Interviewer: The target is a recombinase zinc beta ribbon domain-containing protein from Micromonosporaceae, with this sequence: MGIMVTAQPRGSRSDPYFLRGLLYCGERRLVPVYSARSARYYACPNLRCRRLLVLAEEIEQLVWGRYVQLNADAADTVSRDRRRDALLTVLQGVRIGASLNDLDFSWRD

The starting design is a 92-residue minibinder: GLELFVDEQYENFLMGLPEIKEEDAKKLRAIPEKEAKKYLAEFLDKHGEEIFEDLEEISDKYHGDPEKQKKEEQKLLRKKGLKFVLKALKKQ

Predicted structure:
């Protein structure tokens, strides 16, 4: 399943959600939200989604890990606050399948 | 999934009790945790689409200000969750 290419804002040093607008569950784009205790989540707006809340650090580690795996030399010099800009050069989006072990990456041409 | 989000709403519910009339807070405080979570699951099932639309608007508006985003999300969720549970109690 393809992900529609959408204009994505550049990374913001004050925005901790570096995957904002890049994560999907089915056809629904995940929404960055905070928990009552200020833990960060990406939330699926589909109420029937058994996952519903994705812990932001967990999915961010998985996606960044994939970037590092494919771009090791470039990744070595990227600080956390620059990760979004780096990802945007190569990534259109990530679809989460049945579990977080089932990620479908849509890479830019 | 939904269980985690219900757990989060229960925390919001408890944190919101000092912000309402003591008369209402007393009634809400008396509800056992399991029963309150049942009402909050109903809240999410009935109003979740509207809630996520509101959360997305807050996220878009305050994406550069994490503290403001957190504050506005908590304010929204506490207010609507408490109101729903209080209304559900009155229908018993």
């Amino acid at each position: 399943m393809g992900i529609m290419v959408t204009a994505q804002p550049r990374g913001s040093r004050s925005d901790p959600y570096f995957l904002r607008g890049l994560l999907y569950c089915g056809e629904r784009r995940l929404v960055p939200v905070y928990s009552a205790r200020s833990a960060r989540y990406y939330a699926c707006p589909n109420l029937r989604c058994r996952r519903l809340l994705v812990l932001a650090e967990e999915i961010e580690q998985l996606v960044w890990g994939r970037y590092v795996q494919l771009n090791a030399d470039a990744a070595d010099t990227v600080s956390r606050d620059r990760r979004r800009d780096a990802l945007l050069t190569v990534l259109q989006g990530v679809r989460i399948g049945a579990s977080l072990n089932d990620l479908d990456f849509s890479w830019r041409d | 999934g939904l269980e985690l989000f219900v757990d989060e709403q229960y925390e919001n519910f408890l944190m919101g009790l000092p912000e309402i009339k003591e008369e209402d807070a007393k009634k809400l405080r008396a509800i056992p945790e399991k029963e309150a979570k049942k009402y909050l699951a109903e809240f999410l099932d009935k109003h979740g689409e509207e809630i996520f639309e509101d959360l997305e608007e807050i996220s878009d508006k305050y994406h550069g200000d994490p503290e403001k985003q957190k504050k506005e999300e908590q304010k929204l969720l506490r207010k609507k969750g408490l109101k729903f549970v209080l209304k559900a109690l009155k229908k018993q």

How does it sit?

Designer: Every structure and outcome here comes from a model, not a measurement. The binder's first helix uses Leu2, Leu4 and Phe5 to cover the target's Tyr41, Leu52 and Leu53, while Glu8 and Glu11 meet target residues Ser35 to Arg37. Its third helix sets Phe52 in a hydrophobic patch and Ser59 against the target's Arg20. Its fourth follows the target strand from Pro32 to Tyr34.

Interviewer: The first step combines M15V and S59A. The binder's Met15 grazes the target's Ala36, and Ser59 hydrogen-bonds to Arg20. Which way does predicted affinity move?

Designer: Sharply downward. The model cannot place this variant reliably. Alanine lacks serine's hydroxyl, and branched valine suits helices less than methionine, so either could be responsible.

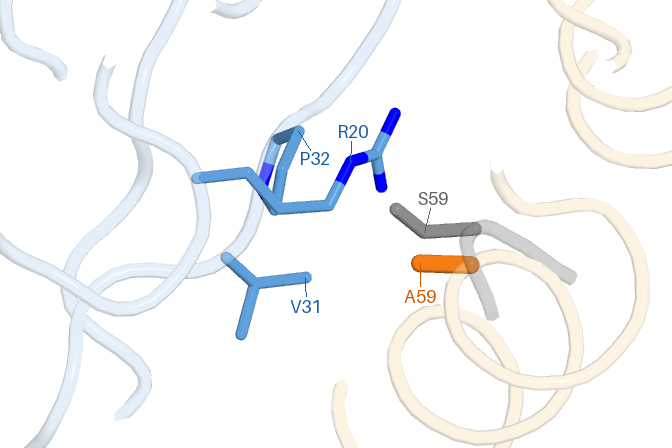
S59A beside target Arg20, Val31 and Pro32, with the old side chain gray, the new one orange and target residues blue. In every panel, a dashed line is a polar contact in that particular model; only those that persist from model to model count as bonds in the text.

Interviewer: The binder's Leu2 rests against the target's Leu52. Is L2Q expected to enhance or reduce affinity?

Designer: To reduce it greatly, and again no dependable pose emerges. A polar amide may be a poor substitute for leucine here, but without a pose the cause is uncertain.

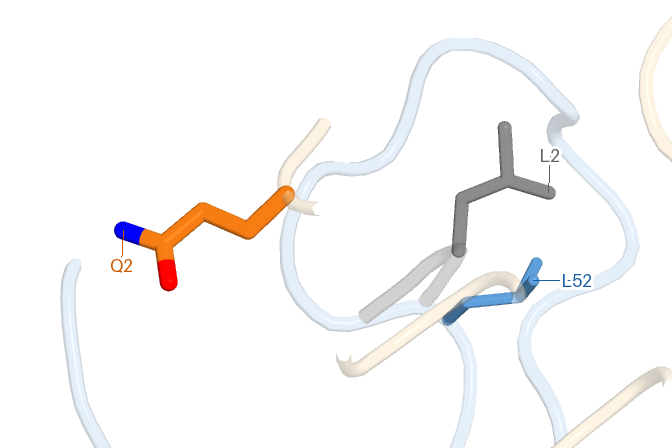
L2Q laid onto the earlier design's pose, with target Leu52.

Interviewer: The binder's Asn12 only brushes the target's Ala36. True or false: N12H would cost some predicted binding.

Designer: False, it gains binding, and this becomes the current lead. His12 lies against Ala36, its ring probably covering that small residue better. Leu2 leaves the target's Leu52, so that contact alone hardly explains the previous result.

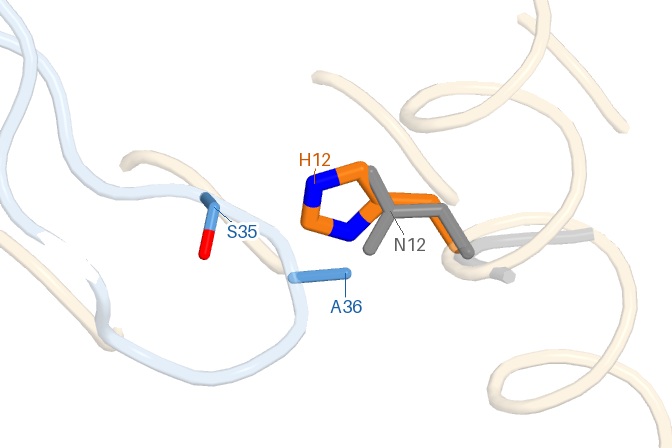
N12H with target Ser35 and Ala36.

Interviewer: The binder's Glu11 touches the target's Ala36 and forms a salt bridge with Arg37. Is modelled binding preserved, improved or reduced following E11R?

Designer: Heavily reduced. Arg11 finds no stable partner, the pose shifts, and the binder's Leu4 and Phe5 lose hydrophobic contacts. Replacing an attraction to Arg37 with a like charge plausibly dislodges the first helix.

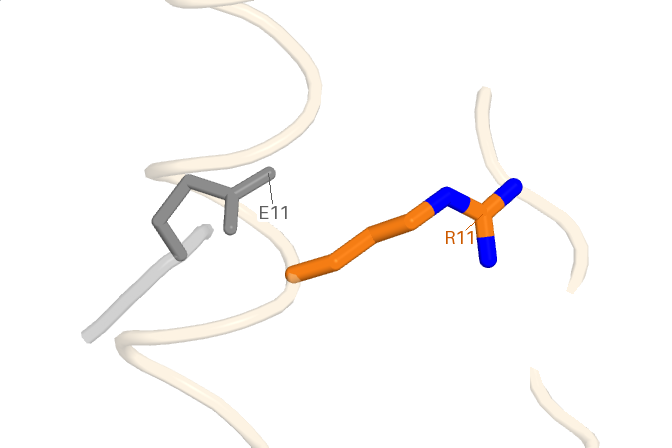
E11R, with the old binder laid onto the new pose and no target residue close enough to draw.

Interviewer: I need predicted binding at least as good as the current lead's. The binder's Glu8 touches the target's Ser35 and hydrogen-bonds to the Ala36 backbone. Does E8R clear that bar?

Designer: No, it falls far short. Arg8 gives up those contacts and merely skims the target's Tyr41 and Leu53. Arginine's hydrogen-bond donors probably cannot replace an acceptor at that backbone.

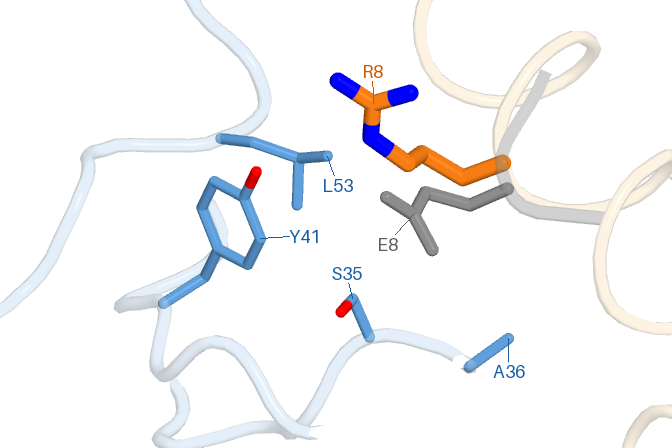
E8R with target Ser35, Ala36, Tyr41 and Leu53.

Interviewer: The binder's Leu4 leans on the target's Leu53. Where does computed affinity go with L4M?

Designer: It stays about level, so the lead keeps leucine. Met4 touches both Leu53 and Tyr41, suggesting that either hydrophobic side chain serves here.

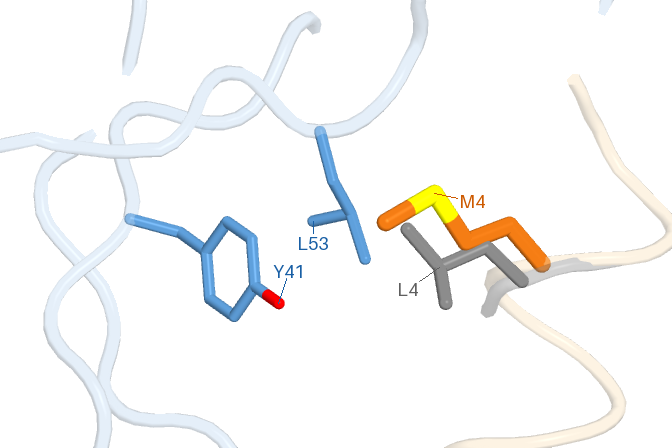
L4M with target Tyr41 and Leu53.

Interviewer: Next come H63A and Q69M together. The binder's His63 lies against the target's Arg20, while Gln69 hydrogen-bonds to the Pro32 backbone and touches Tyr34. Is the pair expected to be enhancing or reducing?

Designer: Enhancing, and both substitutions carry forward. Ala63 still contacts Arg20, and Met69 nestles against Pro32 and Tyr34. Covering those rings with a nonpolar chain may outweigh the lost hydrogen bond, though neither substitution can take sole credit.

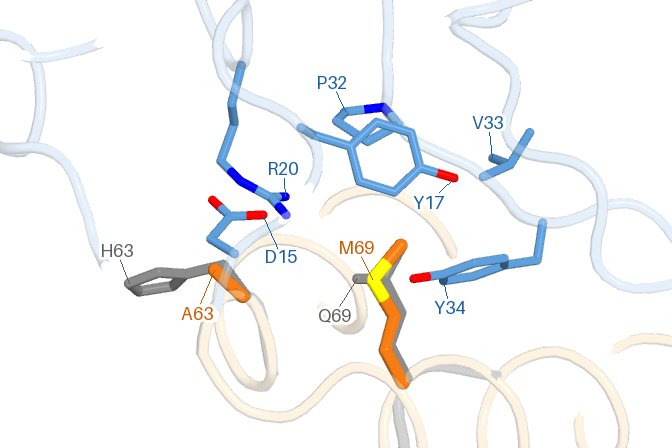
Q69M and H63A with target Asp15, Tyr17, Arg20, Pro32, Val33 and Tyr34.

Interviewer: The binder's Phe5 covers the target's Leu52 and Leu53, and Glu11 still meets Ala36 and Arg37. True or false: F5Y with E11W would cost predicted binding.

Designer: True, a great deal. The pose moves, Tyr5 keeps only Leu53, Trp11 has no lasting contact, and the binder's Glu8 loses its hold. Both replacements of Glu11 remove the salt bridge, which may be the common cause, but tyrosine's hydroxyl could also contribute.

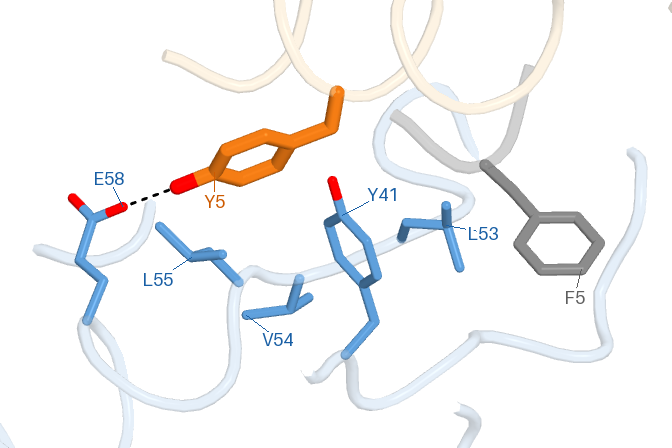
F5Y, with the old binder laid onto the new pose, near target Tyr41, Leu53, Val54, Leu55 and Glu58.

Interviewer: The binder's Asp45 forms a salt bridge with the target's Arg48, and Asp60 just reaches Arg20. Do D45K and D60L together preserve, improve or reduce modelled binding?

Designer: They reduce it. Lys45 has no consistent partner, and Leu60 remains at the fringe of Arg20. Removing acids near arginines probably weakens electrostatic attraction, though the two effects cannot be separated.

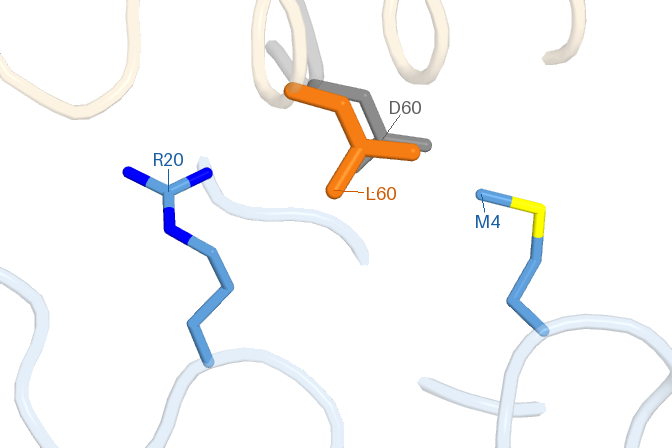
D60L with target Met4 and Arg20.

Interviewer: Take F5M alone, replacing the binder's ring against the target's Leu52 and Leu53. Is it predicted to at least match the current lead?

Designer: No, it misses by a wide margin. Met5 retains only Leu52. Like tyrosine, it fails to span both leucines, suggesting that phenylalanine's shape matters as well as its hydrophobicity.

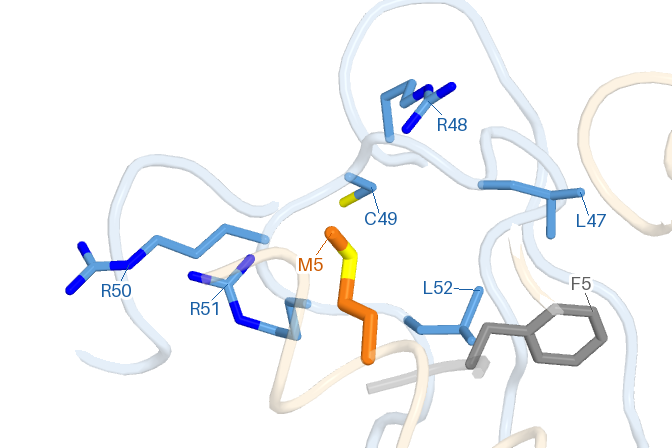
F5M, with the old binder laid onto the new pose, near target Leu47, Arg48, Cys49, Arg50, Arg51 and Leu52.

Interviewer: The binder's Glu73 touches the target's Val33 and hydrogen-bonds to the Tyr34 backbone. In which direction does E73Q move predicted affinity?

Designer: Upward, giving a new lead. Gln73 bonds to the backbones of both Pro32 and Tyr34. An amide can donate as well as accept hydrogen bonds, which likely suits an exposed strand edge. Nearby, the binder's Met69 gains the target's Tyr17, and Gln74 bonds to the Ser35 backbone.

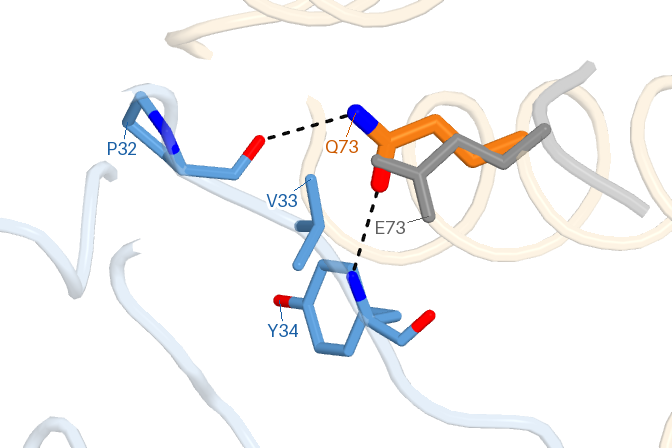
E73Q with target Pro32, Val33 and Tyr34.

Interviewer: The binder's Ala63 sits against the target's Arg20. Should we expect A63L to enhance or reduce affinity?

Designer: Neither, so alanine stays. Leu63 also reaches the target's Arg10 and Asp15, but those charged neighbours probably offer leucine little reward.

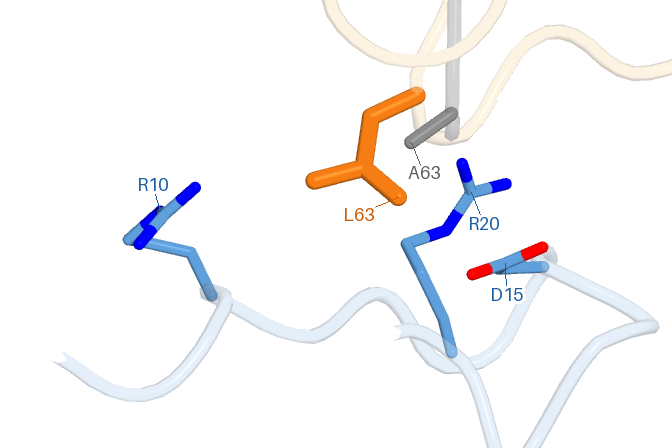
A63L with target Arg10, Asp15 and Arg20.

Interviewer: The binder's Phe52 contacts the target's Val31, Ala43, Pro45 and Leu47. True or false: F52I would sacrifice predicted binding.

Designer: False, binding is roughly retained, and the lead is unchanged. Ile52 keeps only Pro45 and Leu47, which may be the part of the patch that matters most.

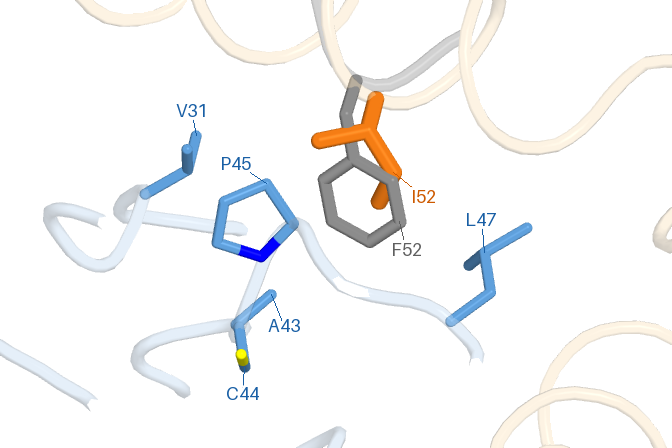
F52I with target Val31, Ala43, Cys44, Pro45 and Leu47.

Interviewer: Now E56W with M69E. The binder's Glu56 touches the target's Val31, and Met69 lies among Tyr17, Pro32 and Tyr34. Is computed binding preserved, improved or reduced?

Designer: Reduced. Trp56 contacts Arg29 and Val31. Glu69 gains a salt bridge with Arg20 but loses Tyr17 and Pro32 and approaches the target's negatively charged Asp15. Repulsion and lost nonpolar contact could explain it, though tryptophan may share the blame.

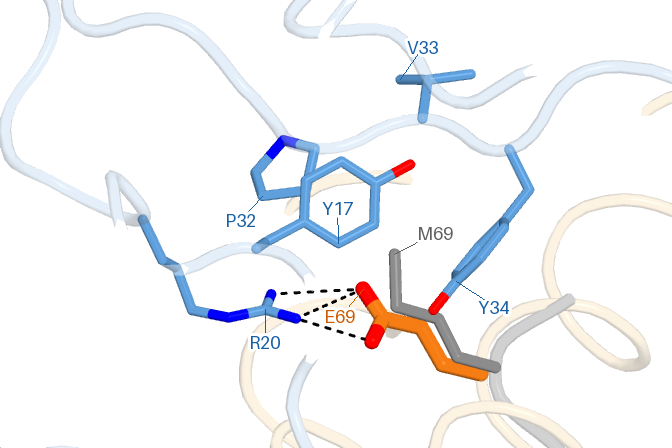
M69E with target Tyr17, Arg20, Pro32, Val33 and Tyr34.

Interviewer: The binder's Met15 now rests on the target's Ala36, and Phe52 fills its usual patch. Does M15A with F52L meet the current lead's predicted standard?

Designer: Yes, it about matches it, without replacing it. Ala15 loses steady contact, while Leu52 holds the target's Pro45 and Leu47, as isoleucine does. Neither the ring nor Met15's contact looks essential.

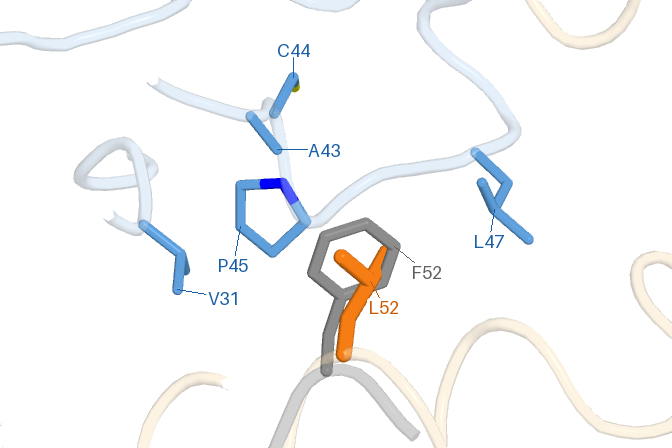
F52L with target Val31, Ala43, Cys44, Pro45 and Leu47.

Interviewer: The binder's Ser59 hydrogen-bonds to the target's Arg20 through both side chain and backbone. Which way does S59E send modelled affinity?

Designer: Steeply downward. Glu59 forms a salt bridge with Arg20 and presses against Pro32, but serine's hydrogen bonds disappear, as does the bond from the binder's Glu8 to Ala36. Together with the earlier alanine variant, this suggests a site that needs a small hydroxyl side chain.

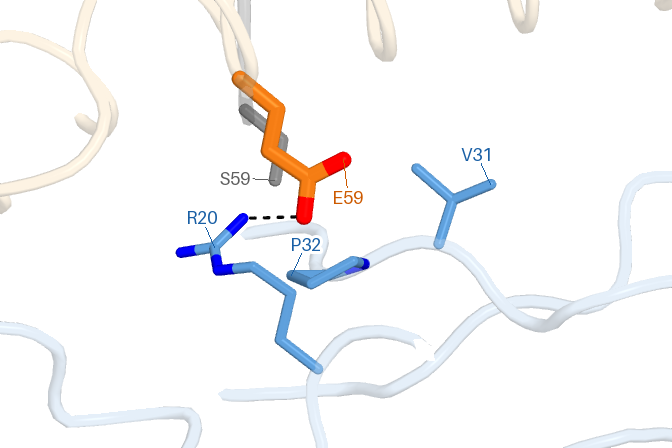
S59E with target Arg20, Val31 and Pro32.

Interviewer: The binder's Pro66 touches the target's Pro16. Is P66S expected to strengthen or weaken binding?

Designer: Neither, and proline stays. Ser66 keeps Pro16 and adds a hydrogen bond to Tyr34, while the binder's Phe52 loses Val31. The new bond may simply replace one to water.

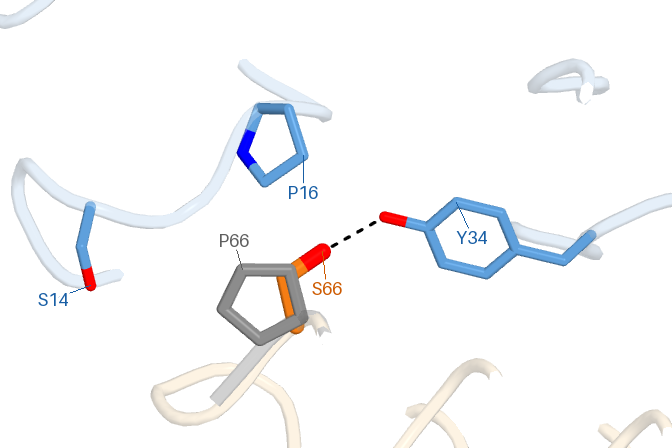
P66S with target Ser14, Pro16 and Tyr34.

Interviewer: The binder's Gln74 hydrogen-bonds to the target's Ser38 and the backbones of Ser35 and Ala36. True or false: Q74E would give up predicted binding.

Designer: True, binding is lost. Glu74 only grazes Ser35, and a new salt bridge from the binder's Glu8 to Arg37 does not compensate. As at position 73, the target backbone seems to favor an amide's ability to donate hydrogen bonds.

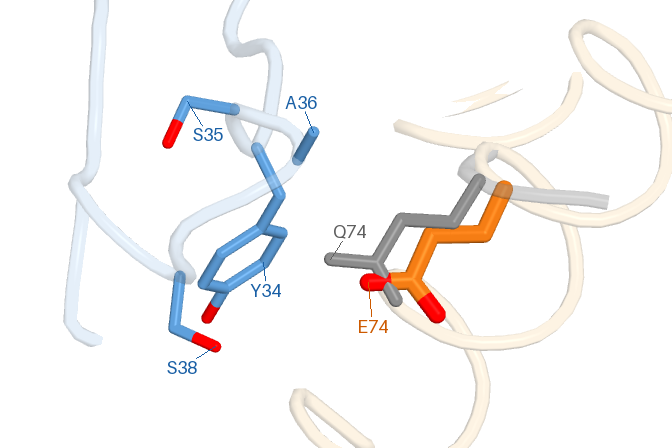
Q74E with target Tyr34, Ser35, Ala36 and Ser38.

Interviewer: Which design comes out best overall?

Designer: The one carrying N12H, H63A, Q69M and E73Q. It is predicted to bind far better than the start, with a confidently modelled interface. Its sequence is: GLELFVDEQYEHFLMGLPEIKEEDAKKLRAIPEKEAKKYLAEFLDKHGEEIFEDLEEISDKYAGDPEKMKKEQQKLLRKKGLKFVLKALKKQ

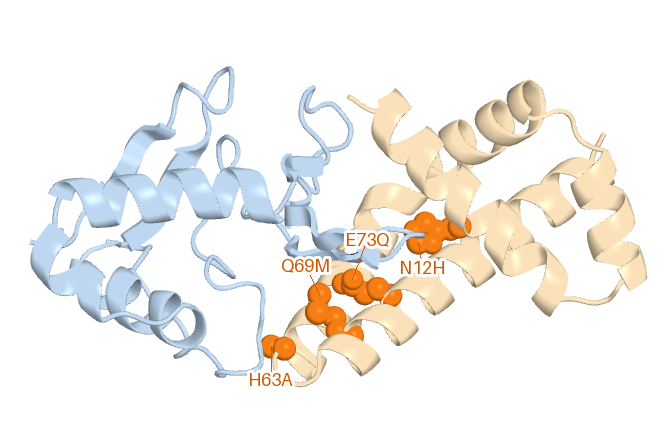
The final complex, with the target pale blue, the binder pale orange and side chains that differ from the start as orange spheres.

Interviewer: What does this target want from a binder?

Designer: In the first helix, the predictions favor Phe5 across the target's leucines, Glu8 at Ser35 and Ala36, Glu11 paired with Arg37, and His12 over Ala36. In the third, they favor Ser59 at the target's Arg20 and a hydrophobic residue at position 52, aromatic or aliphatic, against Pro45 and Leu47. In the fourth, they favor Gln73 and Gln74 bonding to the target backbone from Pro32 to Ala36, and probably nonpolar Met69 among the neighbouring rings. Binder positions 4, 15, 63 and 66 allow some latitude.

They disfavor arginine at binder positions 8 and 11, glutamine at 2, methionine at 5, and glutamate at 59 or 74. Paired substitutions also caution against an acid at 69 and against removing the acids at 45 and 60. Despite the target's many arginines, an added salt bridge is not predicted to pay when it displaces well-placed hydrogen bonds or nonpolar contacts.